Student: The target is a DUF4258 domain-containing protein from a Candidatus Woesearchaeota archaeon.

Target sequence: MNEIHFEVTSKLDKRVYVTKSRWELIIKTKHLEMEGKEKEVKGTLTNPDEIRQSVSDDSVYLYYKNYGRLLVSVVVKHKNGDGFIITAYYTDRIKEGKQFYKAK

Starting antibody Fv: VH: EVQLQQSGTVLARPGTSVKMSCKASGYILKTATMHWVKQRPGQGLEWIGSIPPFYQSANYKQKFKGKAKLTAVTSASTAYMEVNSLTNEDSAVYYCTRDTEIIDFAYWGQGTLVTVSA VL: DIQMTQTTSSLSASLGDRVTIGCRASQDVIFFVNWYQQKPDGAVRLLIYYASSTASGVPSRFSGSGSGTHFSLTISNLEQEDIGTYFCHQVWFIPTTFGSGTKLEIK

The predicted pose of the binder on its target:
């Protein structure tokens, strides 16, 4: 049930993962466009263009990477050195949080 | 700020259908998943299903497949739920609730009371 | 389906008290538990998301804790406006499921 779907070491040098059940929830009930997009999510975590920290929860980080017309956003809660993927989606702009990291 | 405004109380007869609405302000509906939740009198909350942005493809709890139909009109920022073949078991308050970019089930409508009686 | 168990169905407490409401998941949900307040008029408000994060506009006297299968909501320094029913909600598995609720009354 909580079997790992995938994990990577993020740009922040933290283990970030998603379970099969959470990934299923994301692609079935939240963001159908993310079905089959595991590679883009991993790339966003490992080589983001920008990372923002949530202003309402300082353990929540938003990783962004440009993939042409749209960005991929990956929302991660960092706890005890690990990171849990809360959700992922395509977006046309960065709305949330304050800048924590920006690629040159 | 996000506000969810639901349609008004429905008094319905058994065997008919009801279609209720949930209009969002503050965010474009096409960017946020809308969920629907049922609460029978004196009882707890039960997830009915969800309709994600862009695809208009709803997902349902098994017991509600064929009973509830979720749709959305993204240009009007409005989601709908239709409940068919009404019985007394369908008498409930129905809530819409909406995700943010971070938080699942973050904002809640005020609820629509549906009463089914002969 | 994942069962969310709130063993206390109602409780009565005095103004200024500290109360803790528990919730147990039948399987590991990591930290993906939300807490909601339902007012007597039926209005539902998110209090705590993902076990311990306080939602915007929620008084600091509300706090959440737990991980895995055991979760709690703590209300410190109870106020009259805290009357209502409190629900836990797991958002990790499909279908998402709620606890049966804990009704809080103020003496």

Tutor: The structures and all effects on binding come from computational prediction, not measurement.

Student: Numbering each chain sequentially, what does VH D104Q do?

Tutor: It is predicted to impair binding severely. VH Asp104, in CDR-H3, forms salt bridges with target Arg22 and Lys30, and with glutamine there is no reliable bound structure. These basic residues probably need a negative partner, which a neutral amide cannot supply.

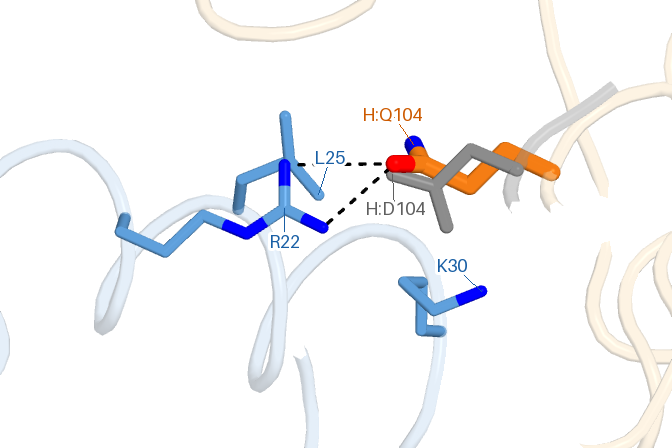
VH D104Q near target Arg22, Leu25 and Lys30, with the old side chain gray, the new one orange and target residues blue. The close-ups each come from a single predicted structure, whose polar contacts are dashed; the text follows the consensus of the predictions, so the two can differ.

Student: What about VL D28Y with VL Y50R?

Tutor: Expect much lower affinity. In the baseline, the VL Asp28 backbone hydrogen-bonds to target Asn2, and VL Tyr50 rests on target Ile86. The candidate has no trustworthy pose to inspect. Arginine may suit that hydrophobic spot poorly, but either swap could be responsible.

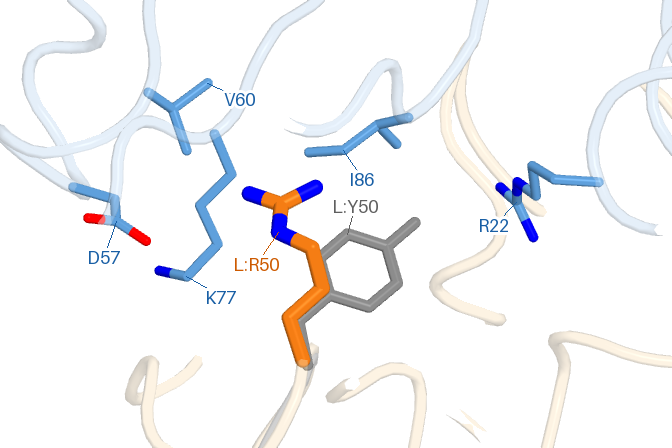
VL Y50R, laid onto the earlier design's pose, with target Arg22, Asp57, Lys77 and Ile86.

Student: And VL I94V, in CDR-L3?

Tutor: Predicted binding is essentially unchanged, so the baseline stays. Isoleucine touches target Glu24 and Leu25, while valine touches Leu25 and Thr29. A smaller hydrophobic side chain seems to serve this helix equally well.

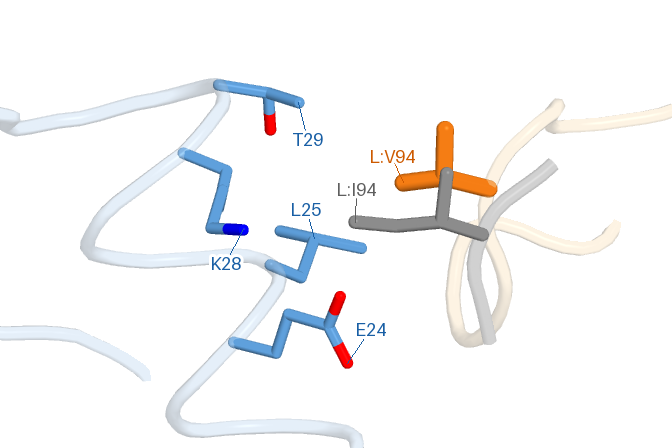
VL I94V beside target Glu24, Leu25, Lys28 and Thr29.

Student: Suppose we combine VH D104E and VL I94L.

Tutor: That is expected to enhance affinity, and both swaps enter the baseline. VH Glu104 keeps the salt bridges to target Arg22 and Lys30, and its longer side chain also packs against Lys30. VL Leu94 touches target Leu25 and Thr29, as valine does. Extra reach with the same charge could explain the gain, though neither swap is tested alone.

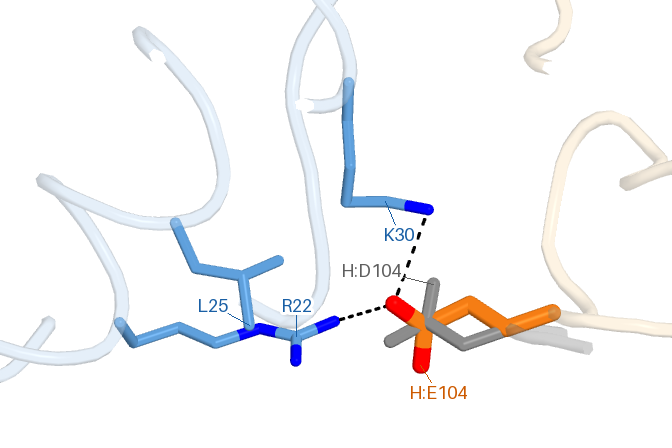
VH D104E with target Arg22, Leu25 and Lys30.

Student: How do VH Y27F and VL F32I fare?

Tutor: They make little difference to predicted affinity and are set aside. VH position 27 loses its packing on target Arg93 and Lys95. VL Phe32 lies against target Arg22 and Phe84, whereas isoleucine only grazes Arg22. New contacts elsewhere, including VL Tyr50 against target Lys77, may compensate.

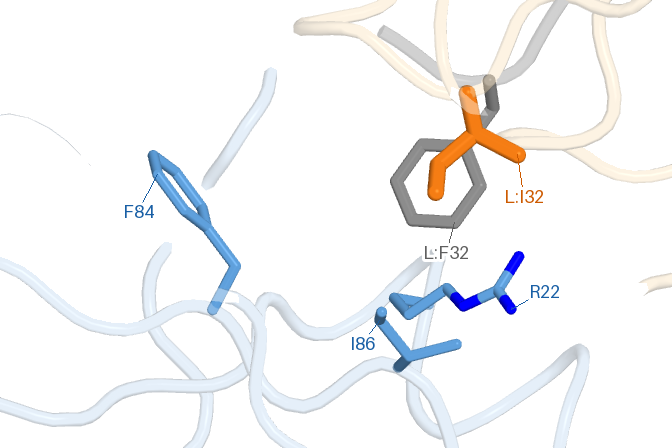
VL F32I near target Arg22, Phe84 and Ile86.

Student: What happens with VL W92E?

Tutor: It is predicted to improve binding greatly, and becomes the baseline. Tryptophan packs against target Thr19, Arg22 and Phe84. Glutamate still lies against Arg22 but hydrogen-bonds to target Asn2, Thr19 and Ser21, so this polar patch apparently prefers a hydrogen-bond acceptor to a bulky ring. CDR-H3 also gains backbone hydrogen bonds to target Lys30 and His31, although some CDR-H1 contacts go.

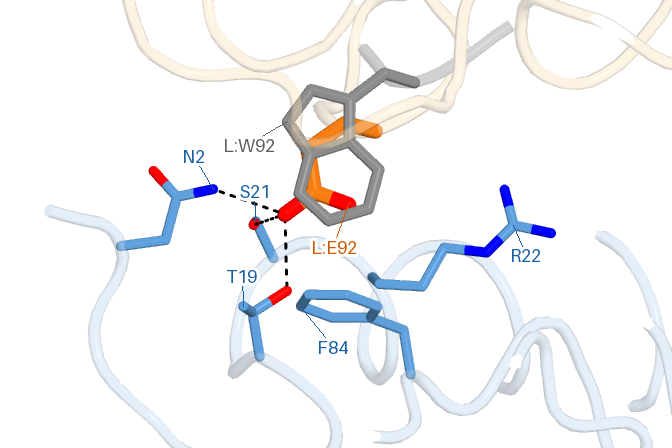
VL W92E among target Asn2, Thr19, Ser21, Arg22 and Phe84.

Student: What of VL S52D plus VL V91I?

Tutor: Affinity is expected to stay about level, and neither is kept. VL Ser52 scarcely reaches the target, while aspartate forms salt bridges with its Lys77 and Lys79. VL position 91 keeps its backbone hydrogen bond to target Arg22. However, VH Thr100 and Glu101 lose their backbone bonds to the target, perhaps cancelling any benefit from the charge.

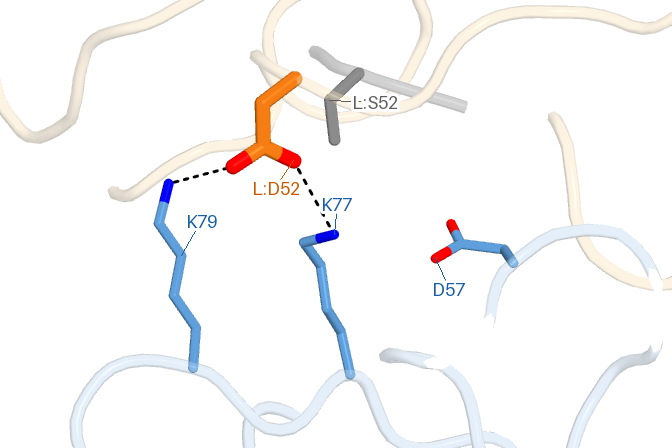
VL S52D with target Asp57, Lys77 and Lys79.

Student: And VL F93Y alongside VL L94E?

Tutor: Together they are predicted to impair binding sharply. VL Tyr93 stays against target Ser21 and turns packing on Asn2 into a hydrogen bond. VL Leu94 spans target Glu24, Leu25, Lys28 and Thr29, but glutamate touches only Leu25. CDR-H3 also loses backbone bonds to target Lys30. A charge on that greasy surface, near an acid, is a plausible cause, though not isolated.

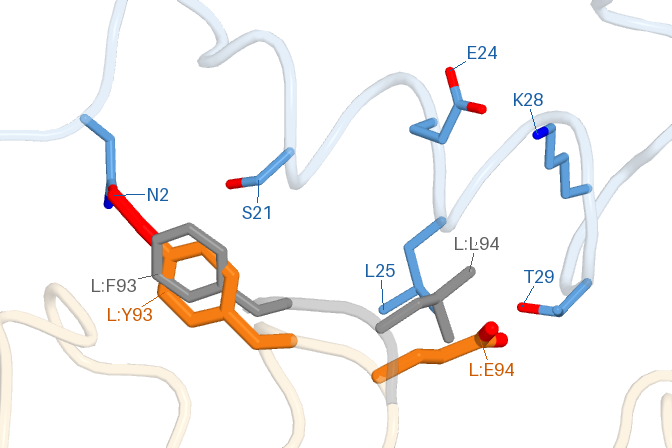
VL F93Y and L94E with target Asn2, Ser21, Glu24, Leu25, Lys28 and Thr29.

Student: Does VL V29I change anything?

Tutor: Predicted binding hardly moves. Valine has no lasting target contact, and isoleucine merely brushes target Asn2, probably too little to matter. The baseline stands.

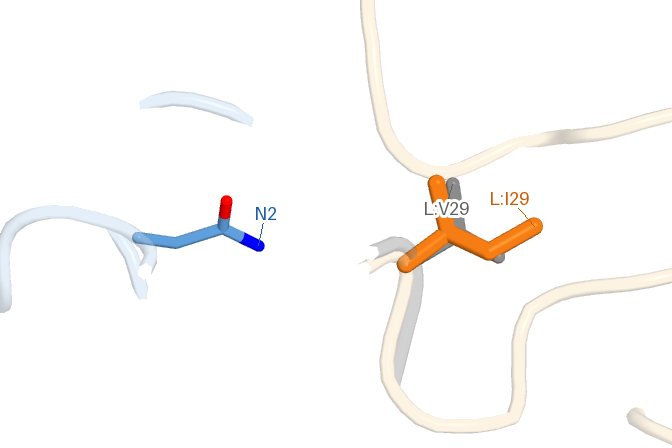
VL V29I near target Asn2.

Student: How about VH S50R with VH I102V?

Tutor: This candidate is expected to reduce affinity substantially. VH Arg50 packs on target Thr29, which serine barely reaches. VH Val102 retains isoleucine's contact with target Val75 and adds Tyr89. Yet VH Pro52 leaves target Leu32, and CDR-H3 loses backbone bonds to target Lys30. A bulky cation may disturb the neighboring loops, but the swaps cannot be separated.

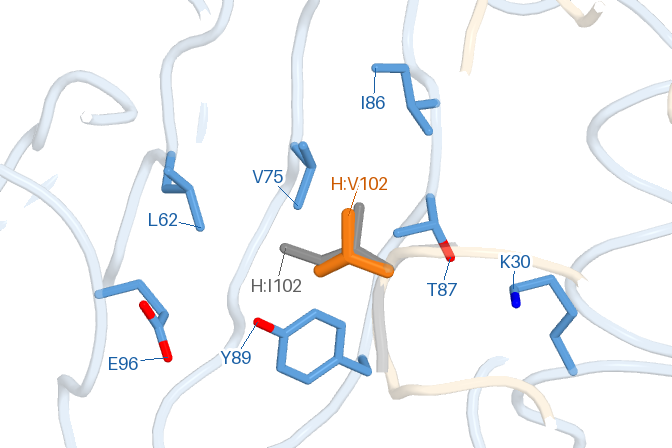
VH I102V with target Lys30, Leu62, Val75, Ile86 and Tyr89.

Student: And VH S50A with VL F93W?

Tutor: The prediction is for similar affinity, so neither is adopted. VH Ala50 packs on target Thr29, and VL Trp93 adds target Met1 to phenylalanine's contacts with Asn2 and Ser21. VH Thr100 and Glu101 lose their backbone bonds to the target, which may offset the extra packing.

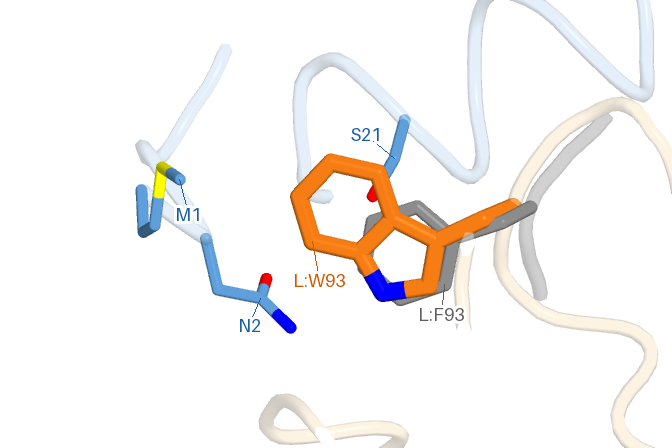
VL F93W beside target Met1, Asn2 and Ser21.

Student: What do VH D99R and VL F93P do?

Tutor: They are expected to reduce affinity drastically. VH Asp99 pairs with target Lys30, and VL Phe93 lies against target Asn2 and Ser21; after the swaps, no dependable pose emerges. Arginine could repel the lysine, and proline could distort CDR-L3.

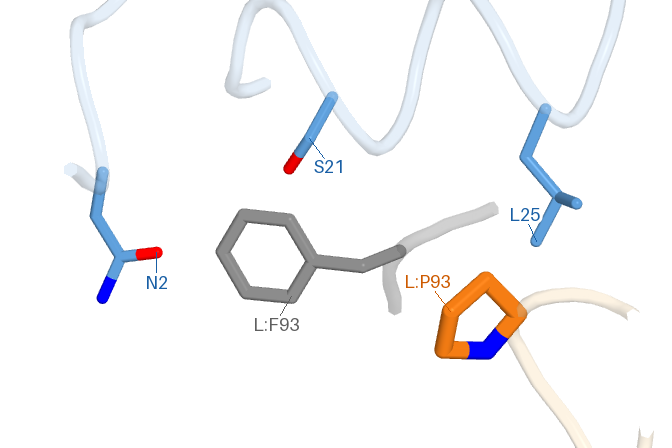
VL F93P with target Asn2, Ser21 and Leu25.

Student: What about VH E101T and VL S53T?

Tutor: The pair is predicted to improve binding, and both carry forward. VH Thr101 gives up glutamate's salt bridge with target Lys95 but keeps the backbone bond to His31 and the packing on Tyr89. VL Thr53 preserves serine's hydrogen bond to target Asp57 and adds packing on Ser56, plausibly through its extra methyl group. The credit could belong to either.

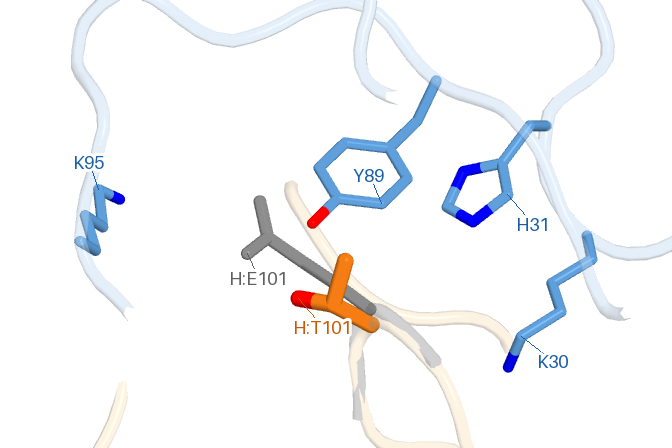
VH E101T with target Lys30, His31, Tyr89 and Lys95.

Student: And VL F31I by itself?

Tutor: No real shift in affinity is expected, and the baseline holds. Isoleucine keeps phenylalanine's contacts with target Lys77 and Phe84 while losing Ile86. Hydrophobic character seems sufficient here, even without a ring.

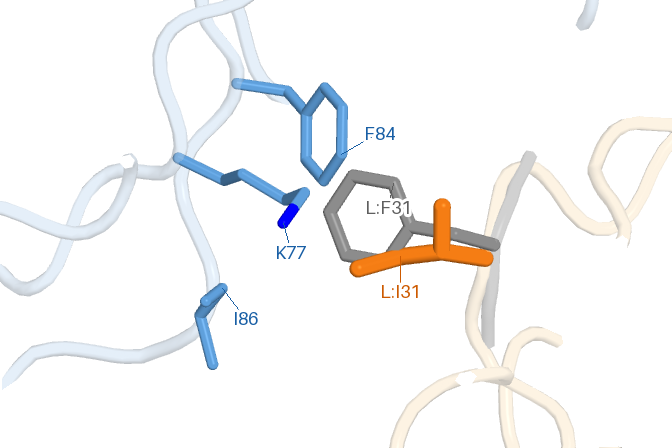
VL F31I against target Lys77, Phe84 and Ile86.

Student: How does VH Y55E come out?

Tutor: Binding is predicted to be much the same, so tyrosine stays. It touches target Leu32 and Glu33, and glutamate touches only Leu32. The contact with Glu33 apparently contributes little.

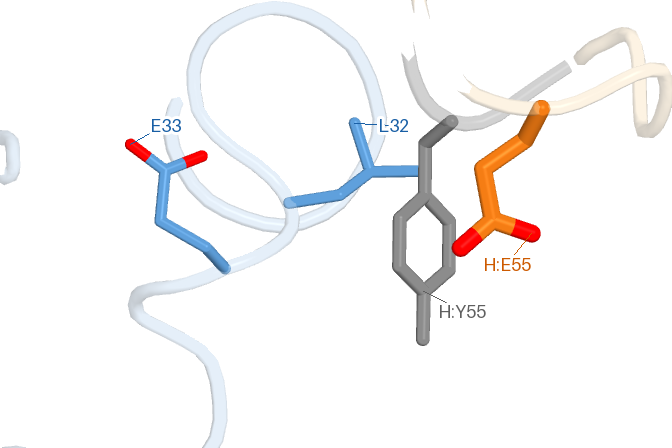
VH Y55E beside target Leu32 and Glu33.

Student: Suppose we pair VH D99H with VH I102L.

Tutor: That is predicted to impair binding. VH His99 packs against target Lys30 without aspartate's salt bridge. VH Leu102 gains a backbone bond to Lys30 but loses isoleucine's packing on target Val75. Either loss could matter, although the result fits the idea that Lys30 favors acidic partners.

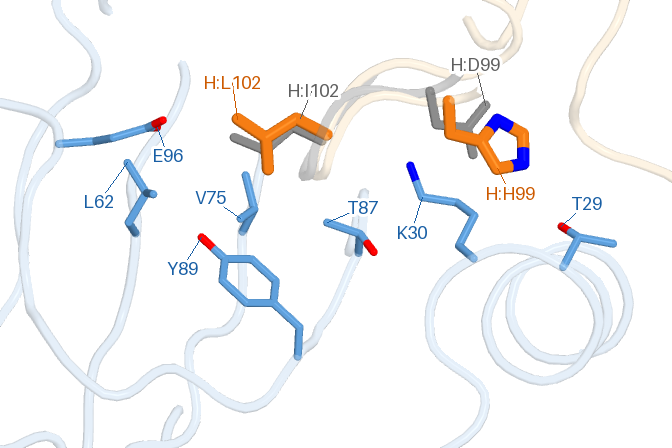
VH D99H and I102L with target Thr29, Lys30, Val75 and Tyr89.

Student: What does VH N59W do?

Tutor: Expected affinity is about equal, and the swap is dropped. Tryptophan adds target Lys28 to asparagine's contact with Thr29, but VL Leu94 loses Lys28 and VH Tyr55 loses target Glu33. The ring seems simply to trade contacts with its neighbors.

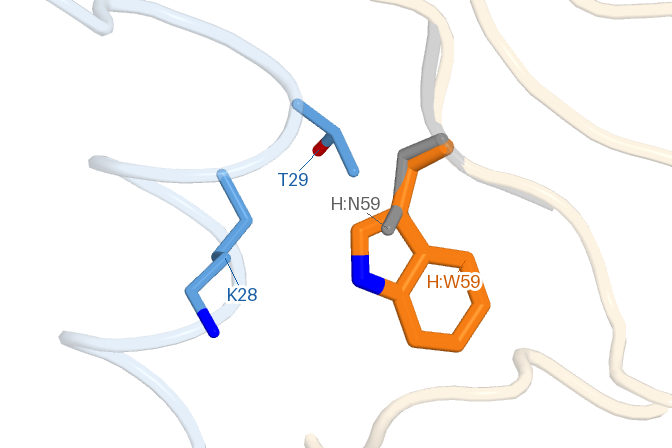
VH N59W near target Lys28 and Thr29.

Student: And VH T101S with VL F93R?

Tutor: They leave predicted binding roughly where it is and are not retained. VH Ser101 keeps threonine's contacts with target His31 and Tyr89. VL Arg93 stays on target Ser21 and adds a hydrogen bond to Asn2, while some packing is lost elsewhere. Both positions appear fairly tolerant.

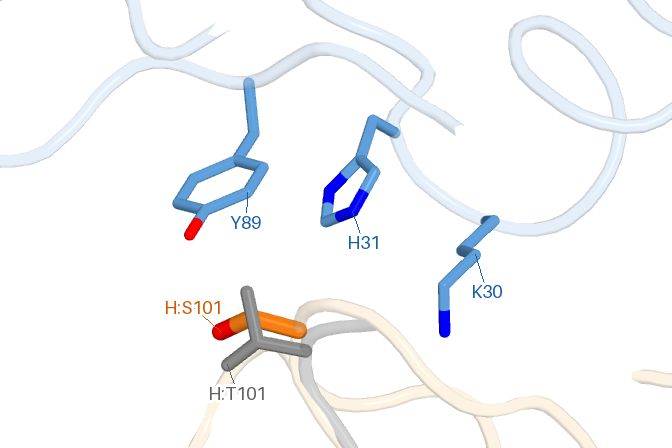
VH T101S with target Lys30, His31 and Tyr89.

Student: Which design is best overall?

Tutor: The baseline carrying VH E101T and D104E with VL S53T, W92E and I94L. It is predicted to bind far better than the start, with a confidently modelled interface.

Final sequence: VH: EVQLQQSGTVLARPGTSVKMSCKASGYILKTATMHWVKQRPGQGLEWIGSIPPFYQSANYKQKFKGKAKLTAVTSASTAYMEVNSLTNEDSAVYYCTRDTTIIEFAYWGQGTLVTVSA VL: DIQMTQTTSSLSASLGDRVTIGCRASQDVIFFVNWYQQKPDGAVRLLIYYASTTASGVPSRFSGSGSGTHFSLTISNLEQEDIGTYFCHQVEFLPTTFGSGTKLEIK

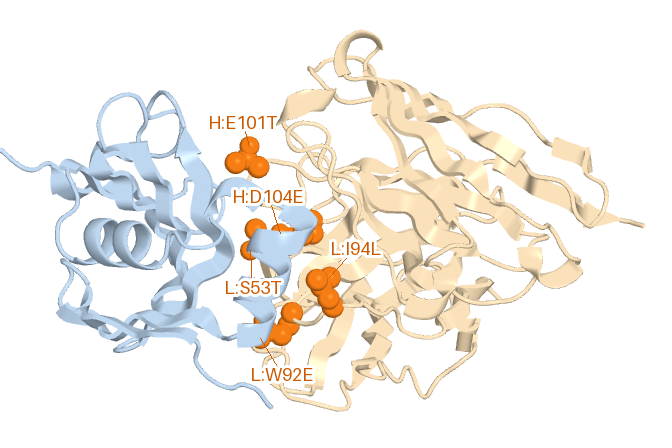
The final complex, with the target pale blue, the binder pale orange and side chains that differ from the start as orange spheres.

Student: So what does this target want from a binder?

Tutor: The predictions favor acids facing target Arg22 and Lys30: glutamate at VH 104 and aspartate at VH 99, with the CDR-H3 backbone bonding to Lys30 and His31. They favor glutamate at VL 92, hydrogen-bonding to target Thr19 and Ser21; that is the clearest gain from a single swap.

Around these, the preferred design places hydrophobic side chains at VL 94 against target Leu25, VH 102 against Val75, and VL 30, 31, 32 and 50 over Phe84 and Ile86. Threonine suits VL 53, and a small hydroxyl side chain suits VH 101.

Avoid neutralizing VH 104. On weaker evidence from paired swaps, avoid removing the acid at VH 99, or putting arginine at VH 50 or VL 50, glutamate at VL 94, tyrosine at VL 28 or proline at VL 93. Extra contacts at the edges bring little predicted benefit when others are lost in exchange.